Designing a minibinder against an actinomycete RNA-binding protein S4

The target is RNA-binding protein S4 from Actinomycetes, or possibly one domain of it. Its binding site spans strands, loops and a short helix, mixing nonpolar patches with acidic side chains and exposed backbone. Structures and outcomes here are computed, not measured: each effect reflects how a structure prediction rates the interface.

Target sequence: MARLDSWLWAVRMYKTRSMATAAVRGGHVRVDDKLAKASQHVVTGQKVRLRKEQDEKLLEVVDPTLEKRVGAPLAQAAYIDRTPEKPPPINEMTGRVAVRDRGTGRPTKRDRRAIEKLRGRD

Starting binder, 90 residues: DDEELRREERKLRREVRRFFRETPDNREGREERRQVMKMYRQILSIIKLIRESPGGGEDSERLRRIFRILRAKFRAFLRRLREERRARRQ

Predicted structure:
């Protein structure tokens, strides 16, 4: 079983092991609703909550044995993302207008053009 | 073992279809479908990775362990949702 900071780095939540350790030490990580220690070990089924600048993630541990960074597919396999869906801001470019009643909230030509403009932004 | 993976994939697909047919089209049901589909897609991606990594390397063994864990958690999740629905109806 990996240490919490090693595991967070391994599953690509932080770019470096030192950043993961700093996040835990700084009080940005909780395990099962308790403030985490960097040296604690992860166990399958634990709920790991991460607070980042503008984001919060809730992960359920699946594979607690990853100790070094792996590629994104394997990293994503090692946890279940339990983060609640965040409602989009009203004036965002996500096309919230289009999500009204399926039979009523159809995009107008104006709304469709806004959506197409968003798709053009790579 | 590849044939076993195909059998498991078909079984999981049937379980998801059944769950979606039984899930009400309301706010709670849409969230349940989202979570179920998310876990299902994750399991499918693991099956794909296992197929792309033939042989018995460390990654293949790890992926198969992950597959078993995810499958068990997925089925337990579906069971819990169904039990919660039965409790509400009774």
């Amino acid at each position: 079983m990996a240490r919490l900071d090693s595991w967070l780095w391994a599953v690509r939540m932080y770019k470096t092991r030192s950043m993961a350790t700093a996040a835990v030490r700084g009080g940005h990580v909780r395990v099962d609703d308790k403030l985490a220690k960097a040296s604690q070990h992860v166990v399958t089924g634990q709920k790991v909550r991460l607070r980042k600048e503008q984001d919060e993630k809730l992960l359920e541990v699946v594979d607690p044995t990853l100790e070094k960074r792996v590629g994104a597919p394997l990293a994503q396999a090692a946890y279940i993302d339990r983060t609640p869906e965040k409602p989009p801001p009203i004036n965002e470019m996500t096309g919230r207008v289009a999500v009204r009643d399926r039979g009523t909230g159809r995009p107008t030509k104006r709304d469709r053009r806004a959506i197409e403009k968003l798709r053009g932004r790579d | 073992d590849d044939e076993e993976l195909r059998r498991e994939e078909r079984k999981l697909r049937r379980e998801v279809r059944r769950f979606f047919r039984e899930t009400p089209d309301n706010r709670e049901g849409r969230e349940e479908r989202r979570q179920v589909m998310k876990m299902y897609r994750q399991i499918l991606s693991i099956i794909k990775l296992i197929r792309e990594s033939p042989g018995g390397g460390e990654d293949s063994e790890r992926l198969r362990r992950i597959f078993r864990i995810l499958r068990a958690k997925f089925r337990a999740f579906l069971r819990r949702l169904r039990e919660e629905r039965r409790a509400r109806r009774q």

The binder faces the site with its second and third helices. From helix 2, Met39, Ile46 and Leu49 rest on target Ile80, Ala77 and Pro73, while Lys38 and Gln42 hydrogen-bond to target backbone and Arg34 pairs with Glu85. From helix 3, Leu63, Ile66, Ile69 and Leu70 cover the area around target Val62, Leu74, Ala77 and Ile80, while Arg62 and Lys73 form salt bridges with Asp63 and Glu60. Each round mutates the parent, meaning the best design so far, and is compared with it.

What happens with p.Gln35Arg, p.Lys38Glu and p.Leu49Gln in helix 2? The set is predicted to be strongly deleterious, and the model cannot place the binder reliably. In the parent, Lys38 hydrogen-bonds to the backbone of target Asp81, Leu49 lies against target Pro73, and Gln35 has no lasting partner. An acid near Asp81 and a polar group on the proline could both be costly, but their effects cannot be separated.

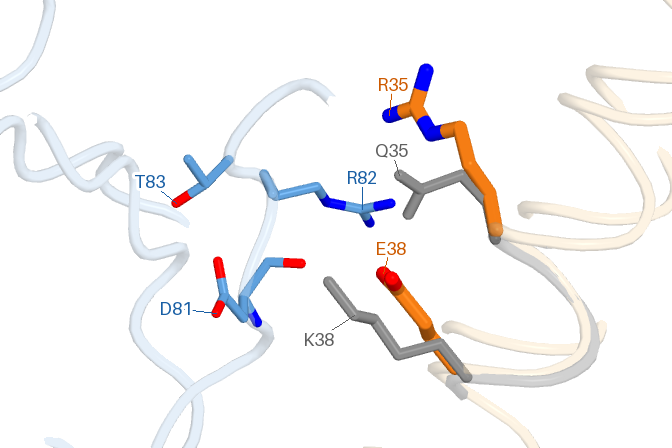
Mutations p.Lys38Glu and p.Gln35Arg laid onto the parent's pose near target Asp81, Arg82 and Thr83, with old side chains gray, new ones orange and target residues blue. Only one of the repeated predictions is pictured each time, with dashes for its possible hydrogen bonds; the text goes by what most predictions agree on, which may be fewer bonds.

How does helix 3 respond to p.Arg62Glu and p.Leu63Glu? The calculation heavily disfavors them and finds no trustworthy pose. Binder Arg62 normally pairs with target Asp63, hydrogen-bonds to Thr65 and leans on Leu66 and Leu74, the last of which binder Leu63 also covers. Glutamates would bring negative charge to an acidic, partly oily surface, a likely mismatch.

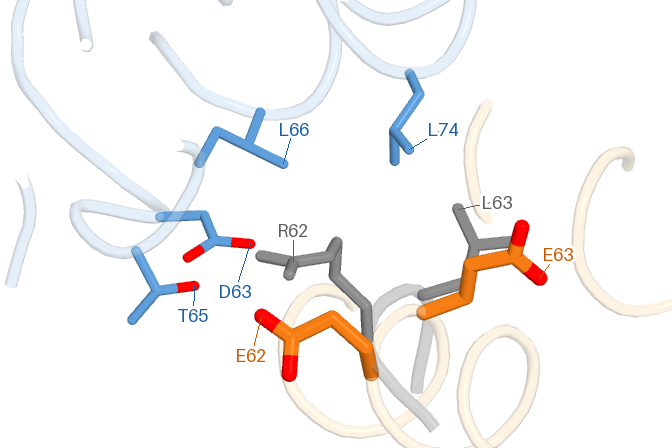
Mutations p.Arg62Glu and p.Leu63Glu laid onto the parent's pose beside target Asp63, Thr65, Leu66 and Leu74.

What about p.Ile66Trp with p.Lys73Ile? This pair is predicted to be very harmful, again leaving the pose uncertain. Binder Ile66 sits against target Asp63 and Ala77, where tryptophan may be too large. Isoleucine at 73 cannot keep the salt bridge to target Glu60, though this round does not show whether that matters.

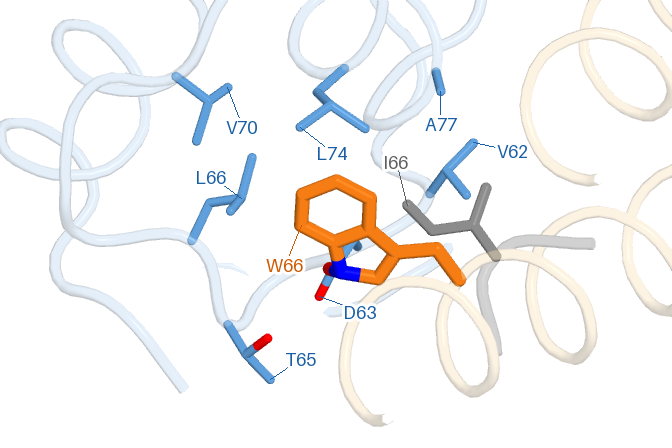
Mutation p.Ile66Trp among target Val62, Asp63, Leu74 and Ala77.

How do p.Arg62His, p.Arg65Leu and p.Ile66Leu fare? The variant is predicted to bind much more weakly. Binder His62 keeps only a hydrogen bond to target Asp63, Leu65 gives up the old arginine's faint contact with Asp63 and Thr65, and Leu66 touches Asp63 but no longer Ala77. As the binder moves, its Glu31 gains a bond to the backbone of target Glu85 and Lys38 loses its own to Asp81. The thinner coverage around Asp63 plausibly contributes.

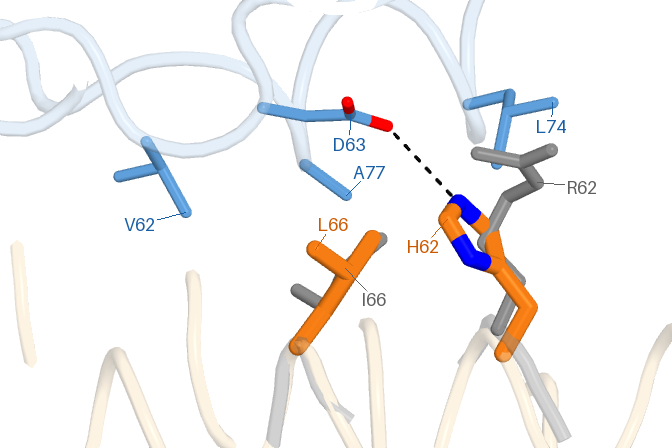
Mutations p.Arg62His and p.Ile66Leu near target Val62, Asp63, Leu74 and Ala77, with the parent laid onto the new pose.

What do p.Glu52Gln and p.Ile69Thr do? They are predicted to be beneficial, and this variant becomes the parent. Binder residue 52 stays off the target, and Thr69, branched like isoleucine but smaller and more polar, still meets target Val62. Binder Met39 even loses its contact with target Ile80, so the contacts do not explain the gain.

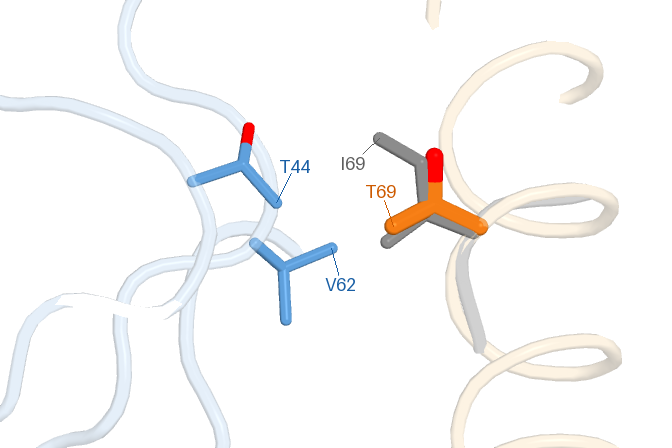
Mutation p.Ile69Thr beside target Thr44 and Val62, with the previous parent laid onto the new pose.

What follows from p.Arg62Lys and p.Arg65His? A much weaker interaction is predicted. Binder Lys62 only grazes target Thr65, Leu66 and Leu74, with no salt bridge to Asp63, and His65 makes no lasting contact. Binder Met39 returns to target Ile80, to little avail. Positive charge alone seems insufficient here, perhaps because arginine's broad, flat tip can bond and pack at once.

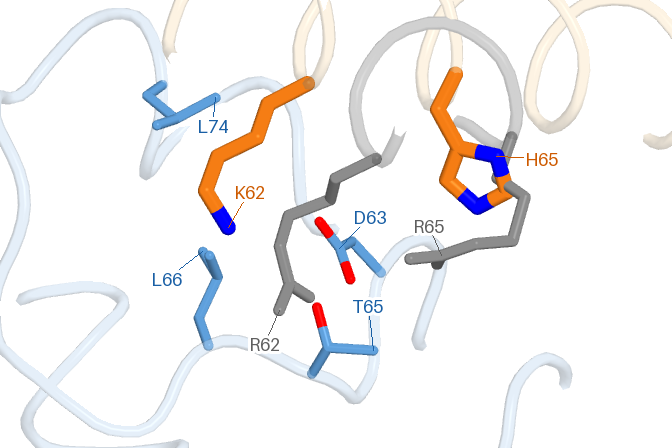
Mutations p.Arg62Lys and p.Arg65His near target Asp63, Thr65, Leu66 and Leu74.

How does the model treat p.Met37Arg, p.Leu49Met and p.Lys73Leu? It predicts tighter binding, and all three pass into the new parent. Binder Leu73 trades the salt bridge with target Glu60 for packing against Thr44, Val62 and Ile80. Met49 keeps hold of target Pro73, while Arg37 drops methionine's contact with target Ala114. In the adjusted pose, binder Met39 meets target Ile80 and Phe77 meets Arg82. Fuller cover of the nonpolar patch is a reasonable explanation, although no mutation is tested alone.

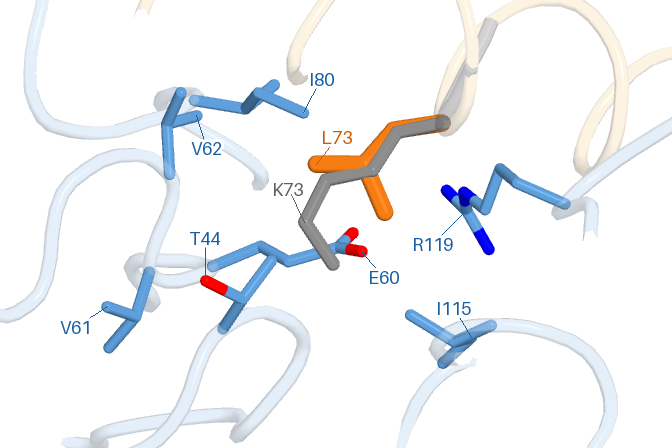
Mutation p.Lys73Leu among target Thr44, Glu60, Val62 and Ile80, with the previous parent laid onto the new pose.

What comes of p.Glu15Arg, p.Phe77Leu and p.Arg80Phe? They are predicted to be highly deleterious. The pose changes, and binder Leu77 hardly reaches target Arg82, on which phenylalanine rested. Aromatic rings pack well against arginine, so this loss may count. Binder positions 15, in helix 1, and 80, in helix 3, have no steady partner before or after, but could act indirectly.

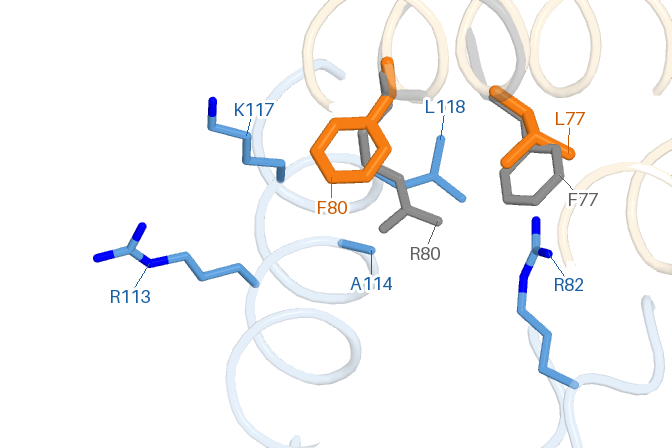
Mutations p.Phe77Leu and p.Arg80Phe with target Arg82, Arg113, Ala114 and Lys117, the parent laid onto the new pose.

What is the effect of p.Ser45Phe and p.Ala72Arg? The pair is predicted to be neutral, so the parent stays. Neither original residue engages the target. With some repositioning, binder Phe45 settles on target Pro73 and Arg72 brushes Thr44. Extra contact at the rim need not improve a design.

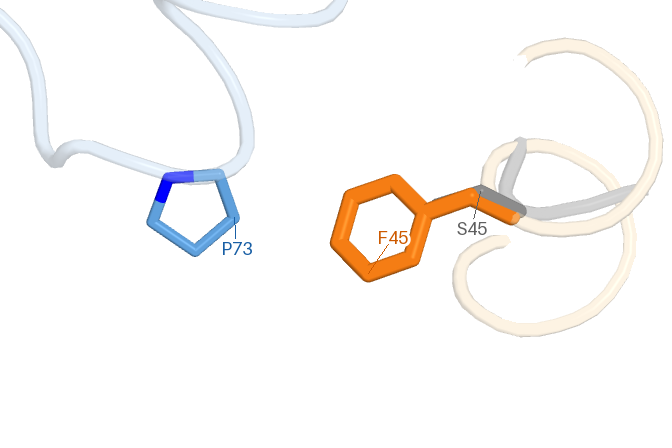
Mutation p.Ser45Phe beside target Pro73.

And p.Glu15Asn, p.Met49Leu and p.Leu73Tyr? These are strongly disfavored by the calculation. Binder Asn15 is away from the target, and Leu49 meets target Pro73 as methionine does. Binder Tyr73 keeps target Thr44 and Ile80 and reaches Gly45 and Glu60, but leaves Val62 as the pose shifts. The larger ring may fit this patch less well than leucine.

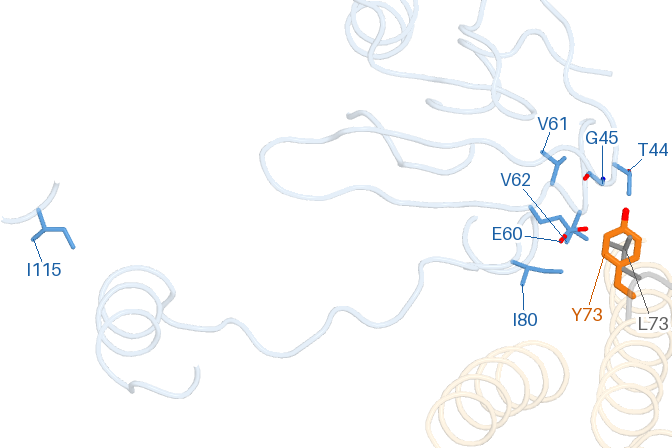
Mutation p.Leu73Tyr among target Thr44, Gly45, Glu60, Val62 and Ile80.

Where do p.Thr69Tyr and p.Arg79Ile lead? The prediction is markedly harmful. Binder Tyr69 retains target Val62, adds Thr44 and hydrogen-bonds to Glu60, and binder Ile66 also reaches Val62. Position 79 stays out of contact. However, the binder moves, its Lys38 losing the backbone of target Asp81 and its Phe77 leaving Arg82. Bulk at 69 may buy local contacts at the expense of distant ones.

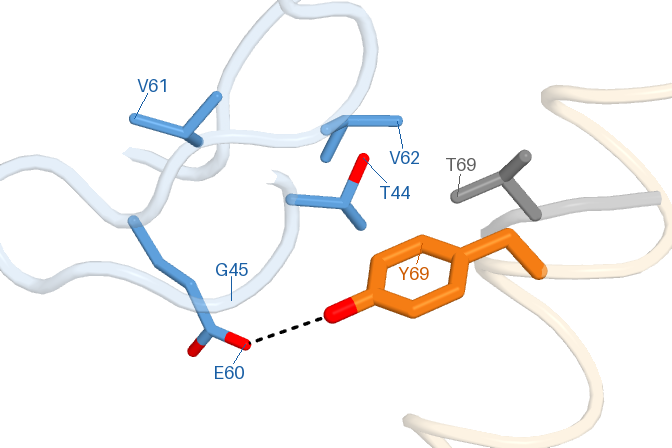
Mutation p.Thr69Tyr near target Thr44, Glu60 and Val62.

What do p.Asp2Glu, p.Ser53Thr and p.Gly57Ser bring? They are predicted to be harmless, without improving on the parent. These modest changes lie at the start of helix 1 and in the loop between helices 2 and 3. The pose varies, but none of these positions holds the target before or after.

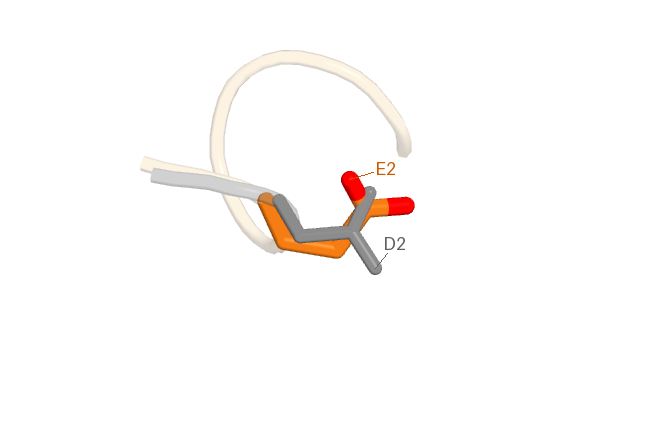
Mutation p.Asp2Glu, with the parent laid onto the new pose and no target residue near enough to draw.

How about p.Glu31Asn, p.Leu70Lys and p.Arg75Phe? Binding is predicted to be far weaker. Binder positions 31 and 75 make no steady contact. Lys70 keeps leucine's partners, target Val62 and Ile80, adds Ala77, and hydrogen-bonds to the backbone of Gln76, Ala77 and Tyr79. In the altered pose, binder Gln42 loses its backbone bonds and lies on Ile80 instead, while Lys38 switches to the Asp81 side chain and Thr83 backbone. Burying a charge and displacing Gln42 probably cost more than the new bonds return.

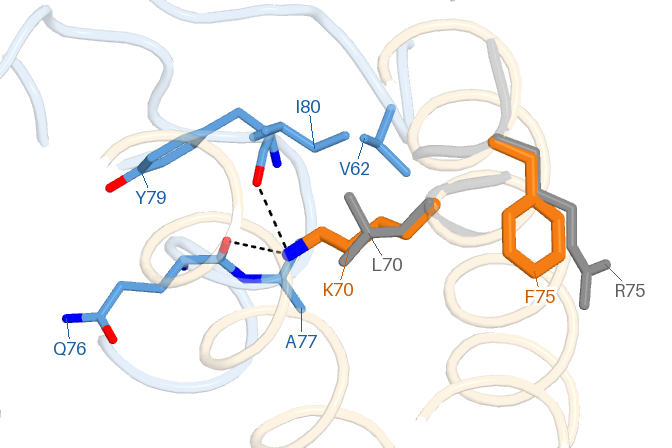
Mutation p.Leu70Lys among target Val62, Gln76, Ala77, Tyr79 and Ile80, with the parent laid onto the new pose.

What results from p.Glu15His and p.Ile66Glu? The pair is predicted to be severely deleterious, with no dependable pose. Binder residue 15 is off the interface in the parent, which makes position 66 the likelier cause. Glutamate there would replace nonpolar packing on target Asp63 and Ala77 with a charge that repels the aspartate.

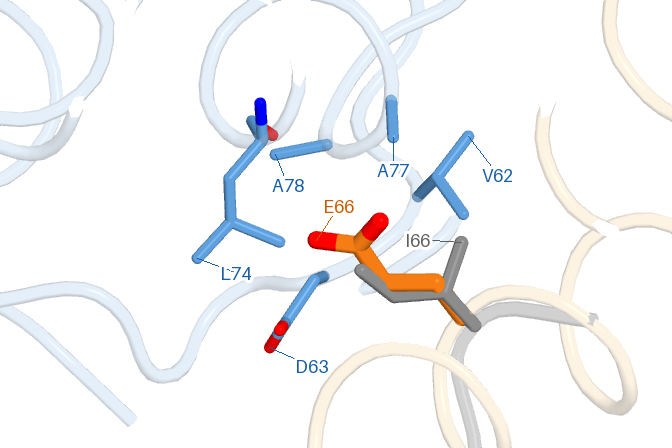
Mutation p.Ile66Glu laid onto the parent's pose near target Val62, Asp63, Leu74 and Ala77.

How do p.Arg65Leu, p.Leu78Glu and p.Arg80Lys perform? The calculation strongly disfavors them and cannot settle on a complex. In the parent, binder Arg65 only skims target Asp63 and Thr65, and Leu78 and Arg80 have no steady partners, so the contacts explain little. Glutamate at 78 might disturb the binder's own packing, or Arg65 may matter more than it appears to.

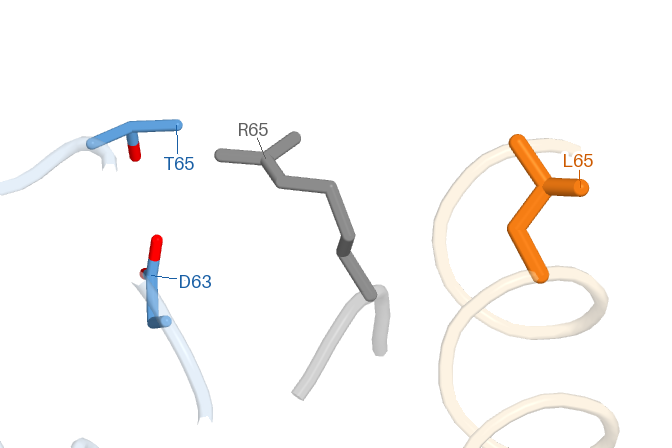
Mutation p.Arg65Leu laid onto the parent's pose beside target Asp63 and Thr65.

What happens with p.Leu70Val and p.Phe77Arg? The variant is predicted to bind more weakly, a clear but smaller setback. In a shifted pose, the shorter binder Val70 keeps target Val62 but misses Ile80. Binder Arg77 still lies against target Arg82, now placing like charges together. Either change could account for the decline.

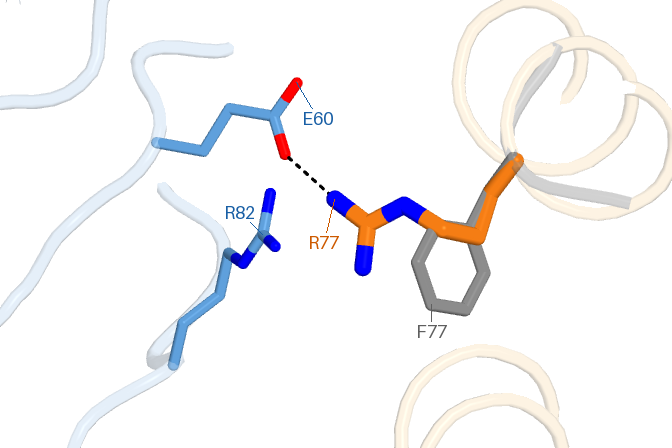
Mutation p.Phe77Arg near target Glu60 and Arg82, with the parent laid onto the new pose.

What about p.Gln35Trp, p.Arg62Asn and p.Arg79Gln? Their combined effect is predicted to be neutral, and the parent is kept. Binder Asn62 retains only target Leu74, but as the pose adjusts, binder Arg65 takes over the salt bridge to Asp63 and the hydrogen bond to Thr65. Trp35 packs against target Arg82, which Gln35 only grazed, while Phe77 leaves it. Binder Gln42 gains a bond to the backbone of target Ala77, and position 79 remains free. Arg65 apparently stands in for Arg62, a rescue unavailable when both were replaced.

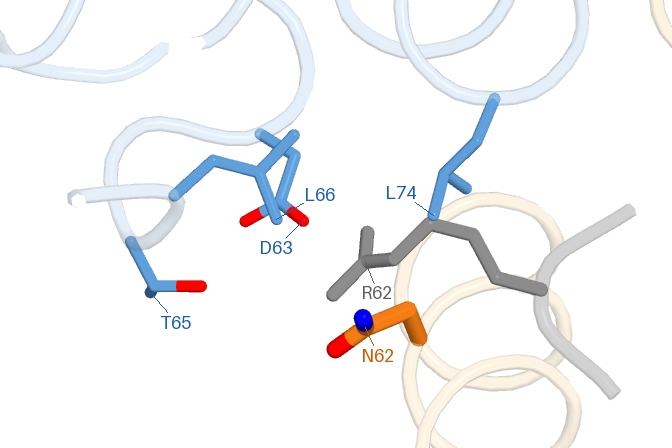
Mutation p.Arg62Asn near target Asp63, Thr65, Leu66 and Leu74.

How are p.Arg75Thr and p.Phe77Gln received? The calculation neither favors nor disfavors them, leaving the parent in place. Binder residue 75 stays clear of the target, while Gln77, with some movement, replaces packing on target Arg82 with a hydrogen bond to it. An aromatic ring is thus not essential here.

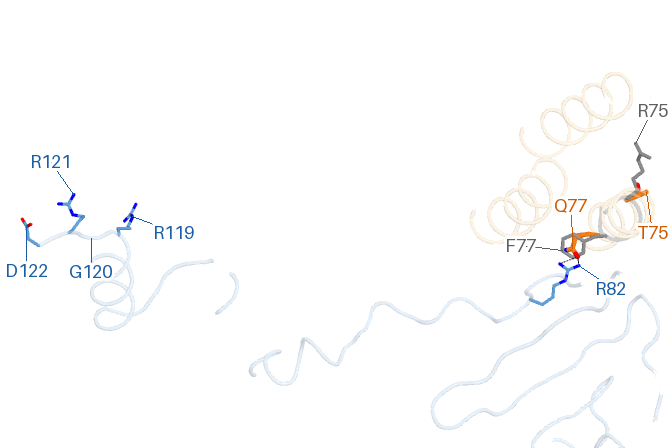
Mutations p.Phe77Gln and p.Arg75Thr with target Arg82 and Arg119 through Asp122.

What do p.Glu15Gln, p.Glu31Asp and p.Arg34Glu do? They are predicted to be harmless but no help, and are not kept. Binder positions 15 and 31 remain without partners. The pose shifts, and Glu34 gives up arginine's packing and salt bridge with target Glu85. That peripheral pairing seems dispensable, perhaps because water competes well for exposed charges.

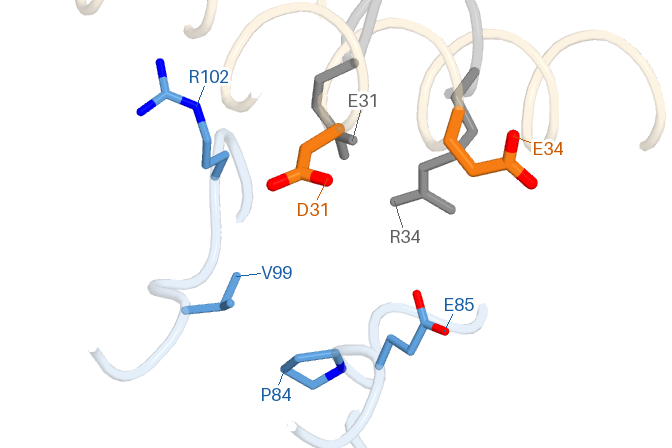
Mutations p.Arg34Glu and p.Glu31Asp with target Pro84, Glu85, Val99 and Arg102.

The best design overall carries p.Met37Arg, p.Leu49Met, p.Glu52Gln, p.Ile69Thr and p.Lys73Leu. It is predicted to bind far more tightly than the starting binder, with a confidently modelled interface.

Final sequence: DDEELRREERKLRREVRRFFRETPDNREGREERRQVRKMYRQILSIIKMIRQSPGGGEDSERLRRIFRTLRALFRAFLRRLREERRARRQ

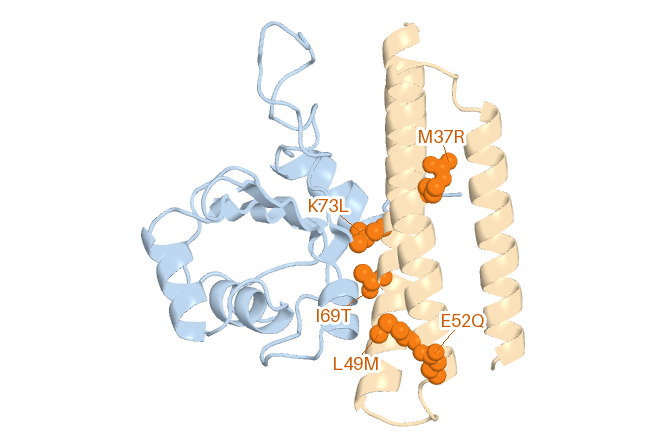
The final complex, with the target pale blue, the binder pale orange and side chains that differ from the start as orange spheres.

Since mutations come in groups, the lessons for single positions are inferences. The predictions favor a nonpolar center of moderate size: binder Ile66 on target Asp63 and Ala77, and Leu70 and Leu73 on Val62 and Ile80, with a small residue such as Thr69 alongside. Helix 2 extends this surface with Met39, Ile46 and Met49 on target Ile80, Ala77 and Pro73, while Gln42 and Lys38 bond to the backbone of target Gln76, Tyr79 and Asp81.

Around that center, the predictions favor an arginine facing target Asp63 and Thr65, from binder position 62 or else 65, and phenylalanine or glutamine at 77 facing target Arg82. The salt bridges to target Glu60 and Glu85 appear optional. Designs fare poorly in the calculation when they carry acids at binder positions 38, 62, 63 or 66, large aromatics at 66, 69 or 73, lysine or valine at 70, or arginine opposite target Arg82 at 77.